# Minibinder design against a bacterial DUF6036 domain-containing protein

A tyrosine in a loop just beyond an exposed strand marks the binding site on this target, a bacterial DUF6036 domain-containing protein. All structures and binding effects described here are computed predictions, not measurements.

Target sequence: MLSRDFVEFIELLNSNSVRYLVVGGYAVAFHGHPRYTKDLDVWVQRSPDNAQNLLKALETFGFGSVDITEEDFLKENYVIQLGYPPNRIDLLTSIKGVDFDTCYASKIQADVSGIPIDFIDIDSLKKNKLASGRPQDIADVENLE

Starting binder, 63 residues: HNPFDAAGVKLAFIFRLDTKEGKPSFAVPFPDPNPSEEIIREVRAEAERILEQSYLELKERFQ

Co-folded model of the target and the binder:
């Protein structure tokens, strides 16, 4: 079950036509291995139109006066972290081992907490976790098999 | 207990992880246009603590 802040944010992404994929711990839970996770990890497409749409979503979510620009979402290896524990959201422009447009073509859309959510597919998630290589990432791959 | 909840503040932390000179930064969008100096101090102090923790976590994640 996603928190209210997470549901609100995903609804704003959907309503602003943002191209995104939920990755990380919530994606692991979605694919059948629930485990404790505290952050919502959202991978966003690096393109000018997606960056513009994302900025509209951020404005509505309460970050309109923040110095975040379209350029910030066009760069690789960029992270914007919204909020604070326990309701922290990570916006990621890249993750290891996989390409956004390829994963987006294979995305899994599911209704979670009453809203449609776009998830990374299980094979792409495994590739990402293997490329990341941390002990939890390897454990996640093993539990998804 | 949380100064962000008391002030109605949502935080954004900005990390540029692959730049050699990139510094993490944060933004505090106060909904009150005239917050008290005490609220400002409490919010910024806690945000600075969180920034350091988040930076270390993200470096580990992407290194």

That tyrosine is target Y84, which meets N2, F4 and D5 of the starting binder. Binder residues 11 to 17 pair backbone to backbone with target G83, Q81, V79 and N77, while a binder helix reaches target D41, R88 and D90. Each candidate makes one substitution in the reference, meaning the best design so far.

1. Computationally, the binder carrying A12L binds comparably to the reference. On the binder's first strand, alanine rests against target F63, whereas leucine only grazes F63, Q81, L82 and G83. Binder P29 also loses target V66. The added bulk seems to find no snug fit, and alanine stays.

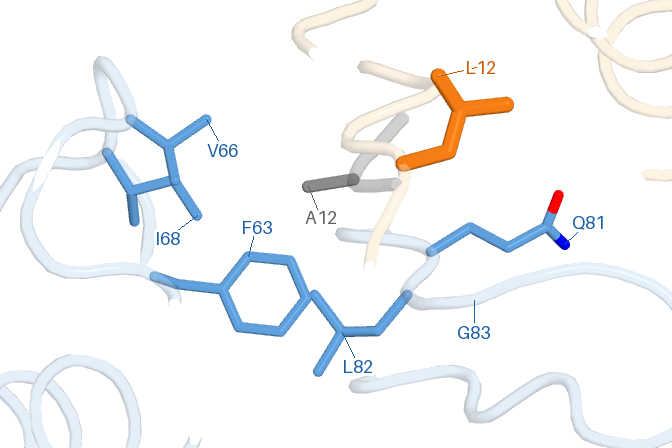
A12L near target F63, Q81, L82 and G83, with the old side chain gray, the new one orange and target residues blue. Each close-up shows one of several predicted models, with close polar atoms joined by dashes; some don't hold up in repeat predictions, and the text doesn't count them.

2. For P29A, predicted binding to the target is higher. Proline on the second strand lies against target F63 and V66, while alanine just brushes G62, S65 and V66. Binder K10 gains contact with target G62, and binder I14 with target I80, so the smaller residue may let the first strand settle. P29A is carried forward.

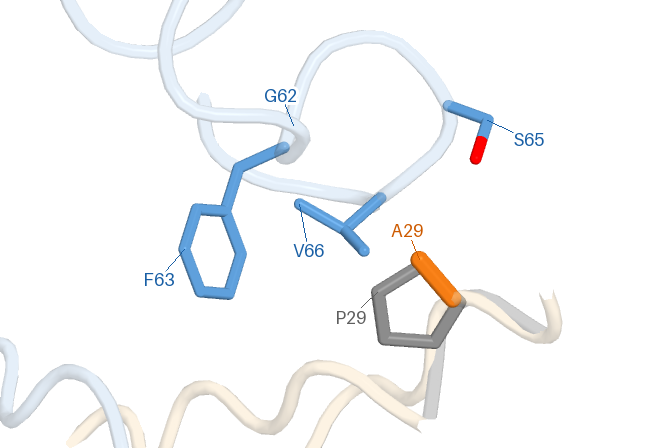
P29A beside target G62, F63, S65 and V66.

3. Against the reference, the L17K variant loses on predicted affinity. Leucine, in the loop after the first strand, touches target N77 and shares a backbone hydrogen bond with it. The lysine variant cannot be placed reliably, so its contacts are unknown, though a charge may be unwelcome here. Leucine stays.

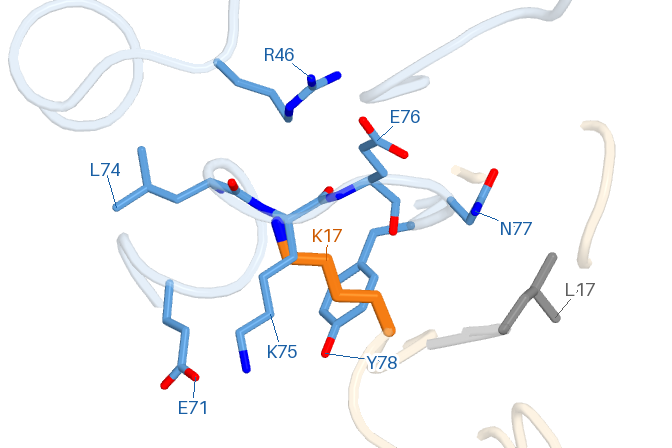
L17K laid onto the earlier design's pose, near target E76, N77 and Y78.

4. Here L17Q is examined, and modelled binding is diminished by it. Again there is no dependable structure to compare with leucine's hold on target N77. Since neutral glutamine and charged lysine both fall short, the loss of hydrophobic character is a likelier cause than charge alone. The reference is unchanged.

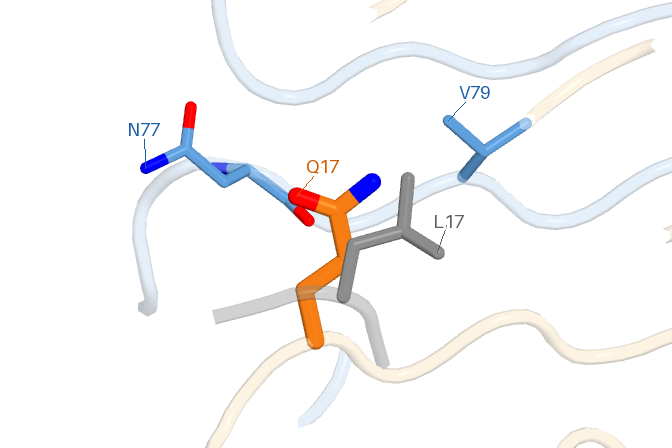
L17Q with target N77 and V79.

5. Computationally, the binder carrying A12K compares unfavorably with the reference. Alanine sits against target F63, but how the lysine variant docks is uncertain. Burying a charge beside this hydrophobic patch would plausibly be costly, and the substitution is dropped.

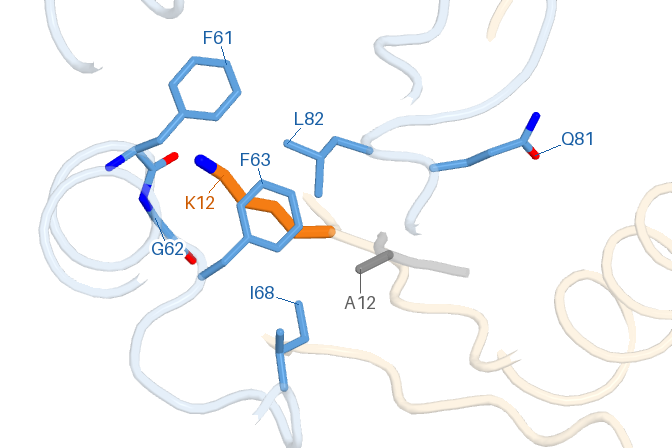
A12K superimposed on the earlier design's pose, near target F63, I68 and L82.

6. For R16D, predicted binding is much higher. At the end of the first strand, arginine forms a salt bridge with target D72 and leans on Y78; aspartate keeps only the Y78 contact. Binder A12 gains target I68 and binder I14 gains target D72 and Y78, although packing against target I80, N77 and V79 is reduced. Removing the long side chain may let the strand seat better, outweighing the salt bridge. R16D joins the reference.

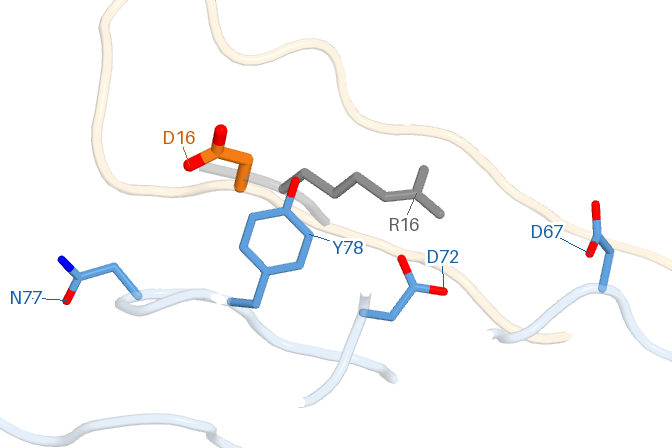
R16D beside target D72 and Y78.

7. Against the reference, the K10Y variant wins on predicted affinity by a wide margin. Both residues, at the start of the first strand, contact target G62 and F63, but a flat aromatic ring probably covers them better than a flexible, charged chain. Binder A12, I14 and L17 gain packing with target V66, I80 and N77, respectively, while losses include the hydrogen bond from binder D5 to target Y84. K10Y is kept.

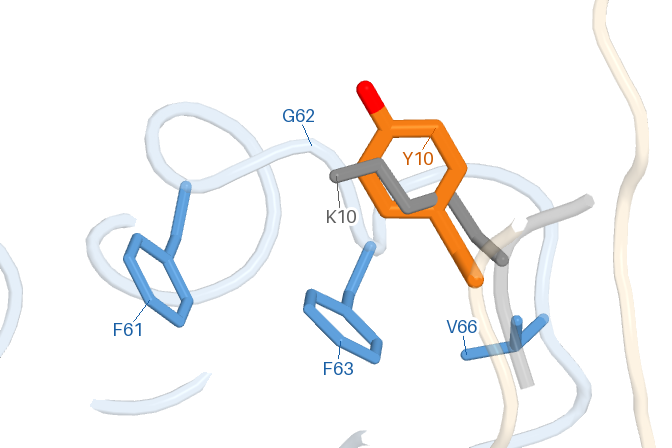
K10Y next to target G62 and F63.

8. The substitution here is A12V, which greatly diminishes computed binding. Alanine now touches target V66 and I68. Valine adds F63 and L82, but binder K23 loses its salt bridge to target D67. Given that leucine is tolerated in the starting design, branching next to the backbone may matter more than size. Alanine is retained.

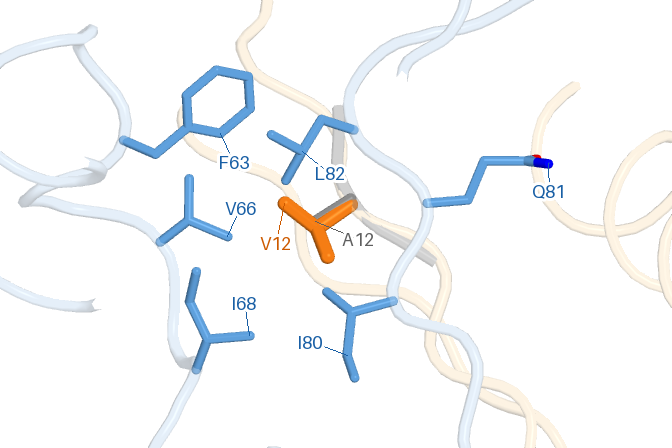
A12V among target F63, V66, I68 and L82.

9. In the computation, the binder carrying S54Q binds far less favorably than the reference. From the helix, serine hydrogen bonds to target Q81 and R88, whereas glutamine keeps only R88. The first strand also loses contacts with target V66, D72 and I80, suggesting that the longer side chain shifts the binder. Serine stays.

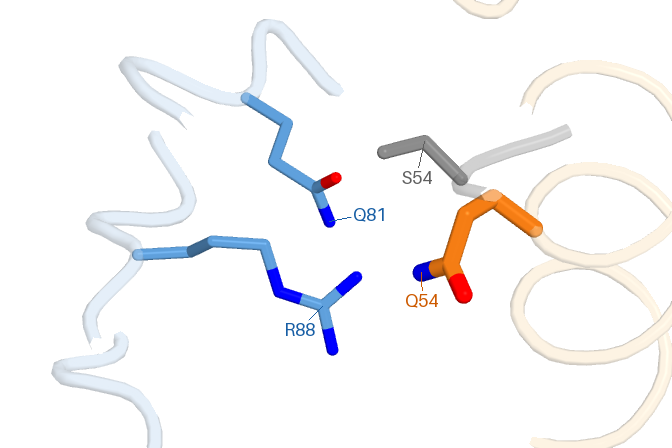
S54Q with target Q81 and R88.

10. For L11I, predicted binding is steady. Both first-strand residues make the backbone hydrogen bond to target G83 and touch Y84, although isoleucine gives up the packing against G83. Either hydrophobic shape appears adequate, and the reference keeps leucine.

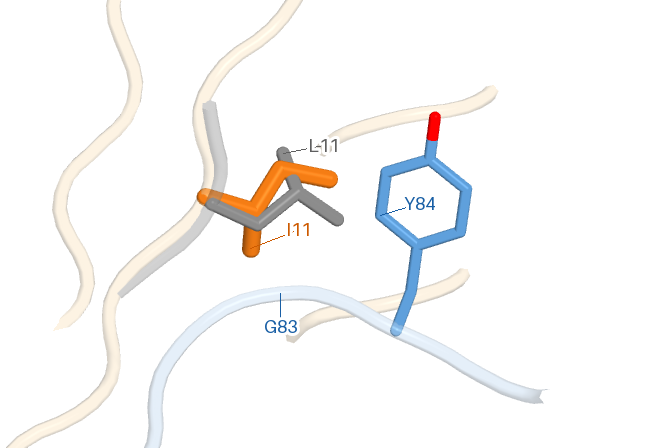
L11I beside target G83 and Y84.

11. Against the reference, the Y10N variant loses heavily on modelled affinity. Asparagine still touches target F63 but trades tyrosine's packing on G62 for a hydrogen bond to that residue's backbone. Binder contacts with target V66, I80 and D67 are also lost. The polar bond seems a poor replacement for the ring's surface, so tyrosine stays.

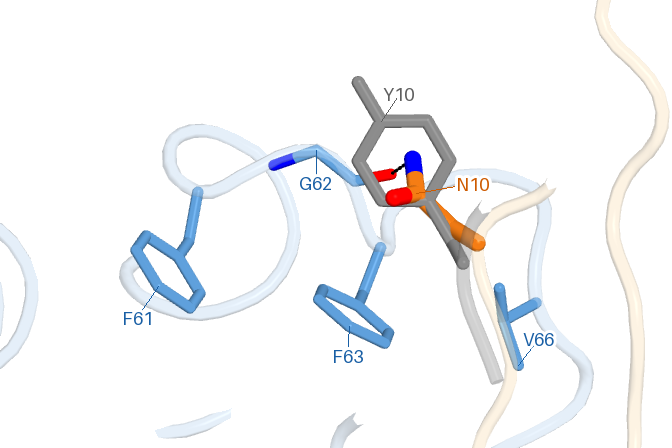
Y10N near target G62 and F63.

12. This candidate carries D18Q, and predicted binding is sharply reduced by it. In the loop after the first strand, aspartate lies against target N77 and hydrogen bonds to it. Glutamine only skims E76 and N77. The shorter, charged side chain probably has the geometry this bond needs, and it is retained.

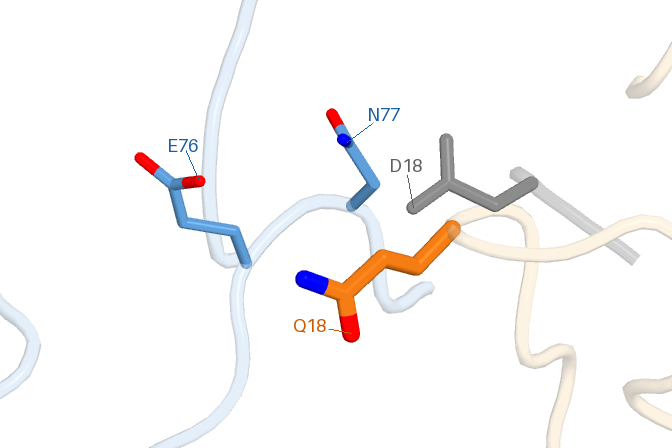
D18Q beside target E76 and N77.

13. Computationally, the binder carrying Y10R compares very unfavorably with the reference. Arginine preserves the contacts with target G62 and F63 and adds a hydrogen bond to the G62 backbone. As with asparagine, however, contacts with target V66, I80 and D67 are lost elsewhere. Tyrosine, which remains in place, may help position the neighboring binder residues.

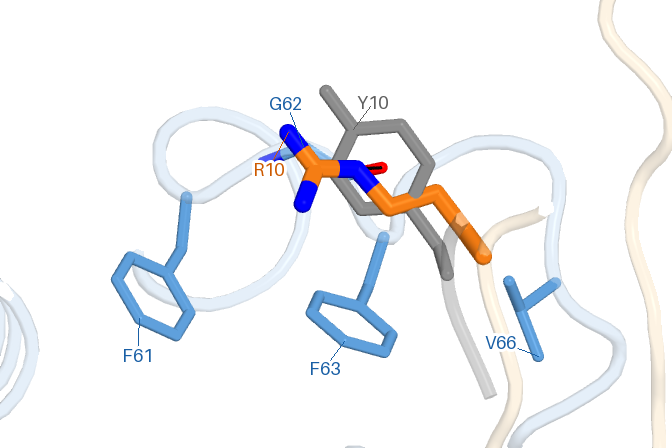
Y10R with target G62 and F63.

14. For F4L, expected binding is much lower. Either residue in this early binder loop contacts target Y84, but leucine cannot offer a ring-to-ring interaction, which may explain the difference. Elsewhere, binder A12 moves from target V66 to F63, and packing with target I80 and N77 is lost. Phenylalanine stays.

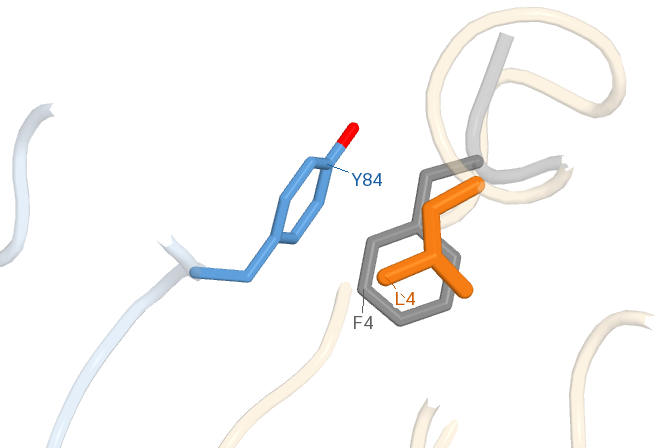
F4L at target Y84, with the old binder laid onto the new pose.

15. Against the reference, the D16N variant loses substantially on predicted affinity. Asparagine is nearly the same size as aspartate and still touches target Y78, yet binder A12 loses target V66 and binder I14 loses target D72 and I80. The negative charge appears to matter, although the local contacts do not show why. Aspartate is kept.

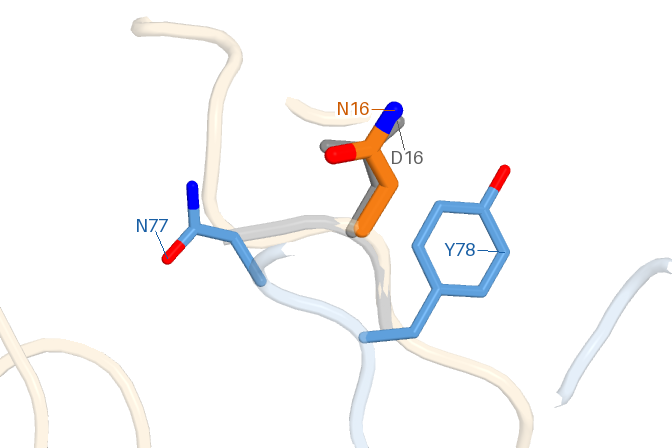
D16N near target N77 and Y78.

16. Here I14V is examined, and computed binding is essentially unaffected. Isoleucine on the first strand contacts target I68, D72, Y78 and I80, and valine reaches all but I68. Binder K23 also gains packing against target D67. The smaller hydrophobic residue seems sufficient, but the reference retains isoleucine.

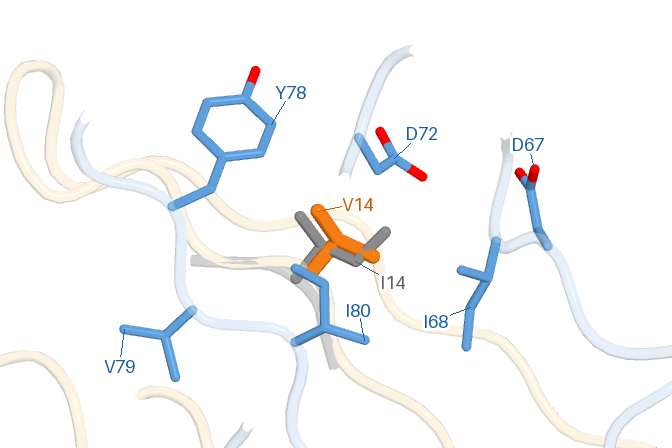
I14V among target I68, D72, Y78 and I80.

17. The binder carrying D16E is computed to bind far less favorably than the reference. Glutamate keeps the charge and the contact with target Y78, even adding a hydrogen bond to it. However, binder D18 loses its hydrogen bond to target N77, and strand contacts with target V66 and D72 disappear. The extra length plausibly displaces its neighbors, so aspartate stays.

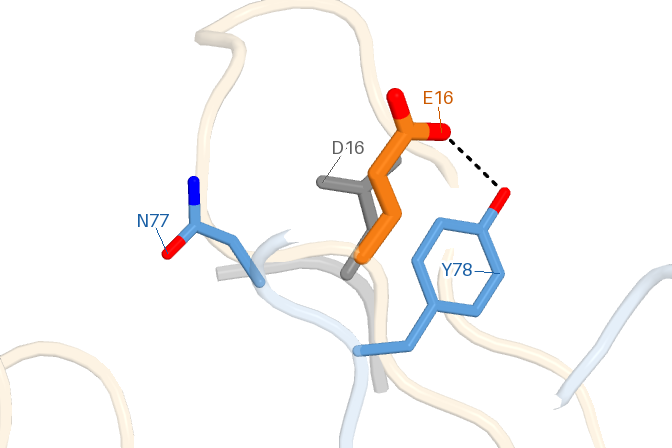
D16E beside target N77 and Y78.

18. For Y10V, predicted binding is far lower. Valine touches target F63 and V66 instead of G62 and F63, and binder K23 loses its salt bridges to target D67 and D72. Hydrophobicity alone apparently cannot replace tyrosine's reach and flat face. The substitution is not adopted.

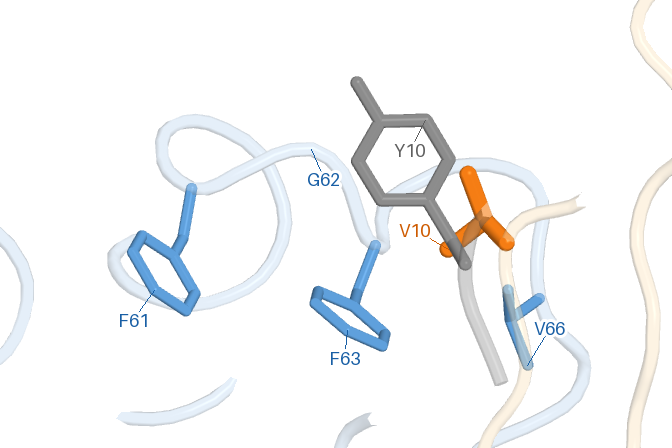
Y10V with target G62, F63 and V66.

19. Against the reference, the L58I variant loses greatly on modelled affinity. Leucine on the helix makes only glancing contact with target V79 and Q81. Isoleucine sits more firmly against V79, but the first strand loses contacts with target V66, D72 and I80. Similar losses accompany unrelated substitutions, so they may reflect a general shift in pose and leave the specific cause unclear. Leucine stays.

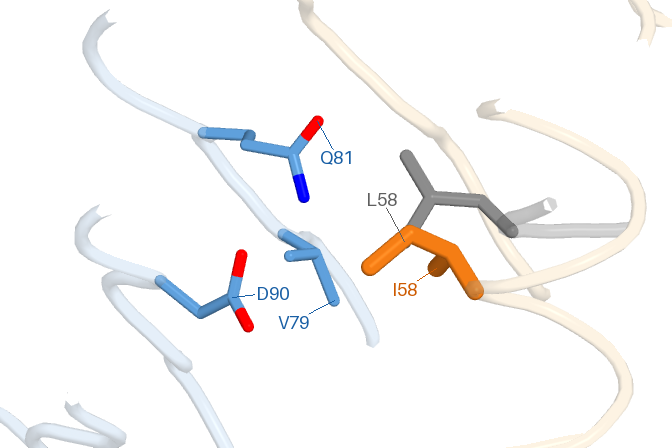
L58I near target V79 and Q81.

The best design overall carries P29A, R16D and K10Y. It is predicted to bind far better than the starting design, and its interface is modelled with confidence.

Final sequence: HNPFDAAGVYLAFIFDLDTKEGKPSFAVAFPDPNPSEEIIREVRAEAERILEQSYLELKERFQ

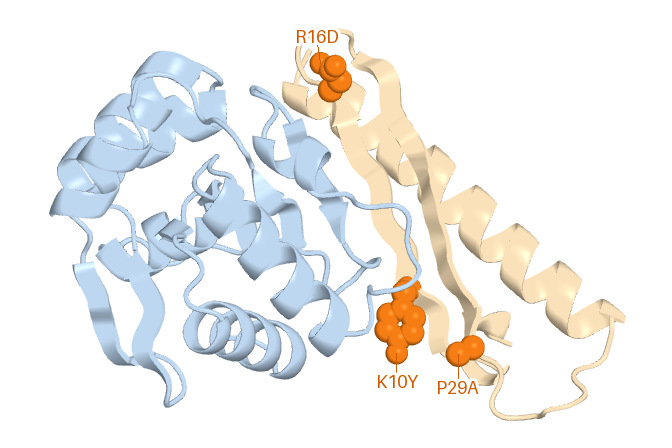
The final complex, with the target pale blue, the binder pale orange and the side chains changed by K10Y, R16D and P29A as orange spheres.

The predictions favor a binder that pairs its backbone with target residues 77 to 83 and sets aromatic rings at one end: F4 against target Y84, and Y10 against target G62 and F63. Small residues suit binder positions 12 and 29, while position 11 accepts leucine or isoleucine and position 14 isoleucine or valine. Near target N77 and Y78, the preferred binder pattern is a hydrophobic L17 between the short, acidic D16 and D18.

On the binder helix, the predictions favor serine at 54, bridging target Q81 and R88, and leucine at 58. The modelled interface also includes salt bridges that no candidate tests directly: binder K23 to target D67 and D72, binder E57 to target R88, and binder R61 to target D41 and D90.

The predictions argue against giving up the rings at binder positions 4 and 10, placing lysine at 12 or a polar residue at 17, neutralizing 16, lengthening 16, 18 or 54, and branching next to the backbone at 12 or 58. They favor keeping the whole strand well seated over adding a local contact at its expense.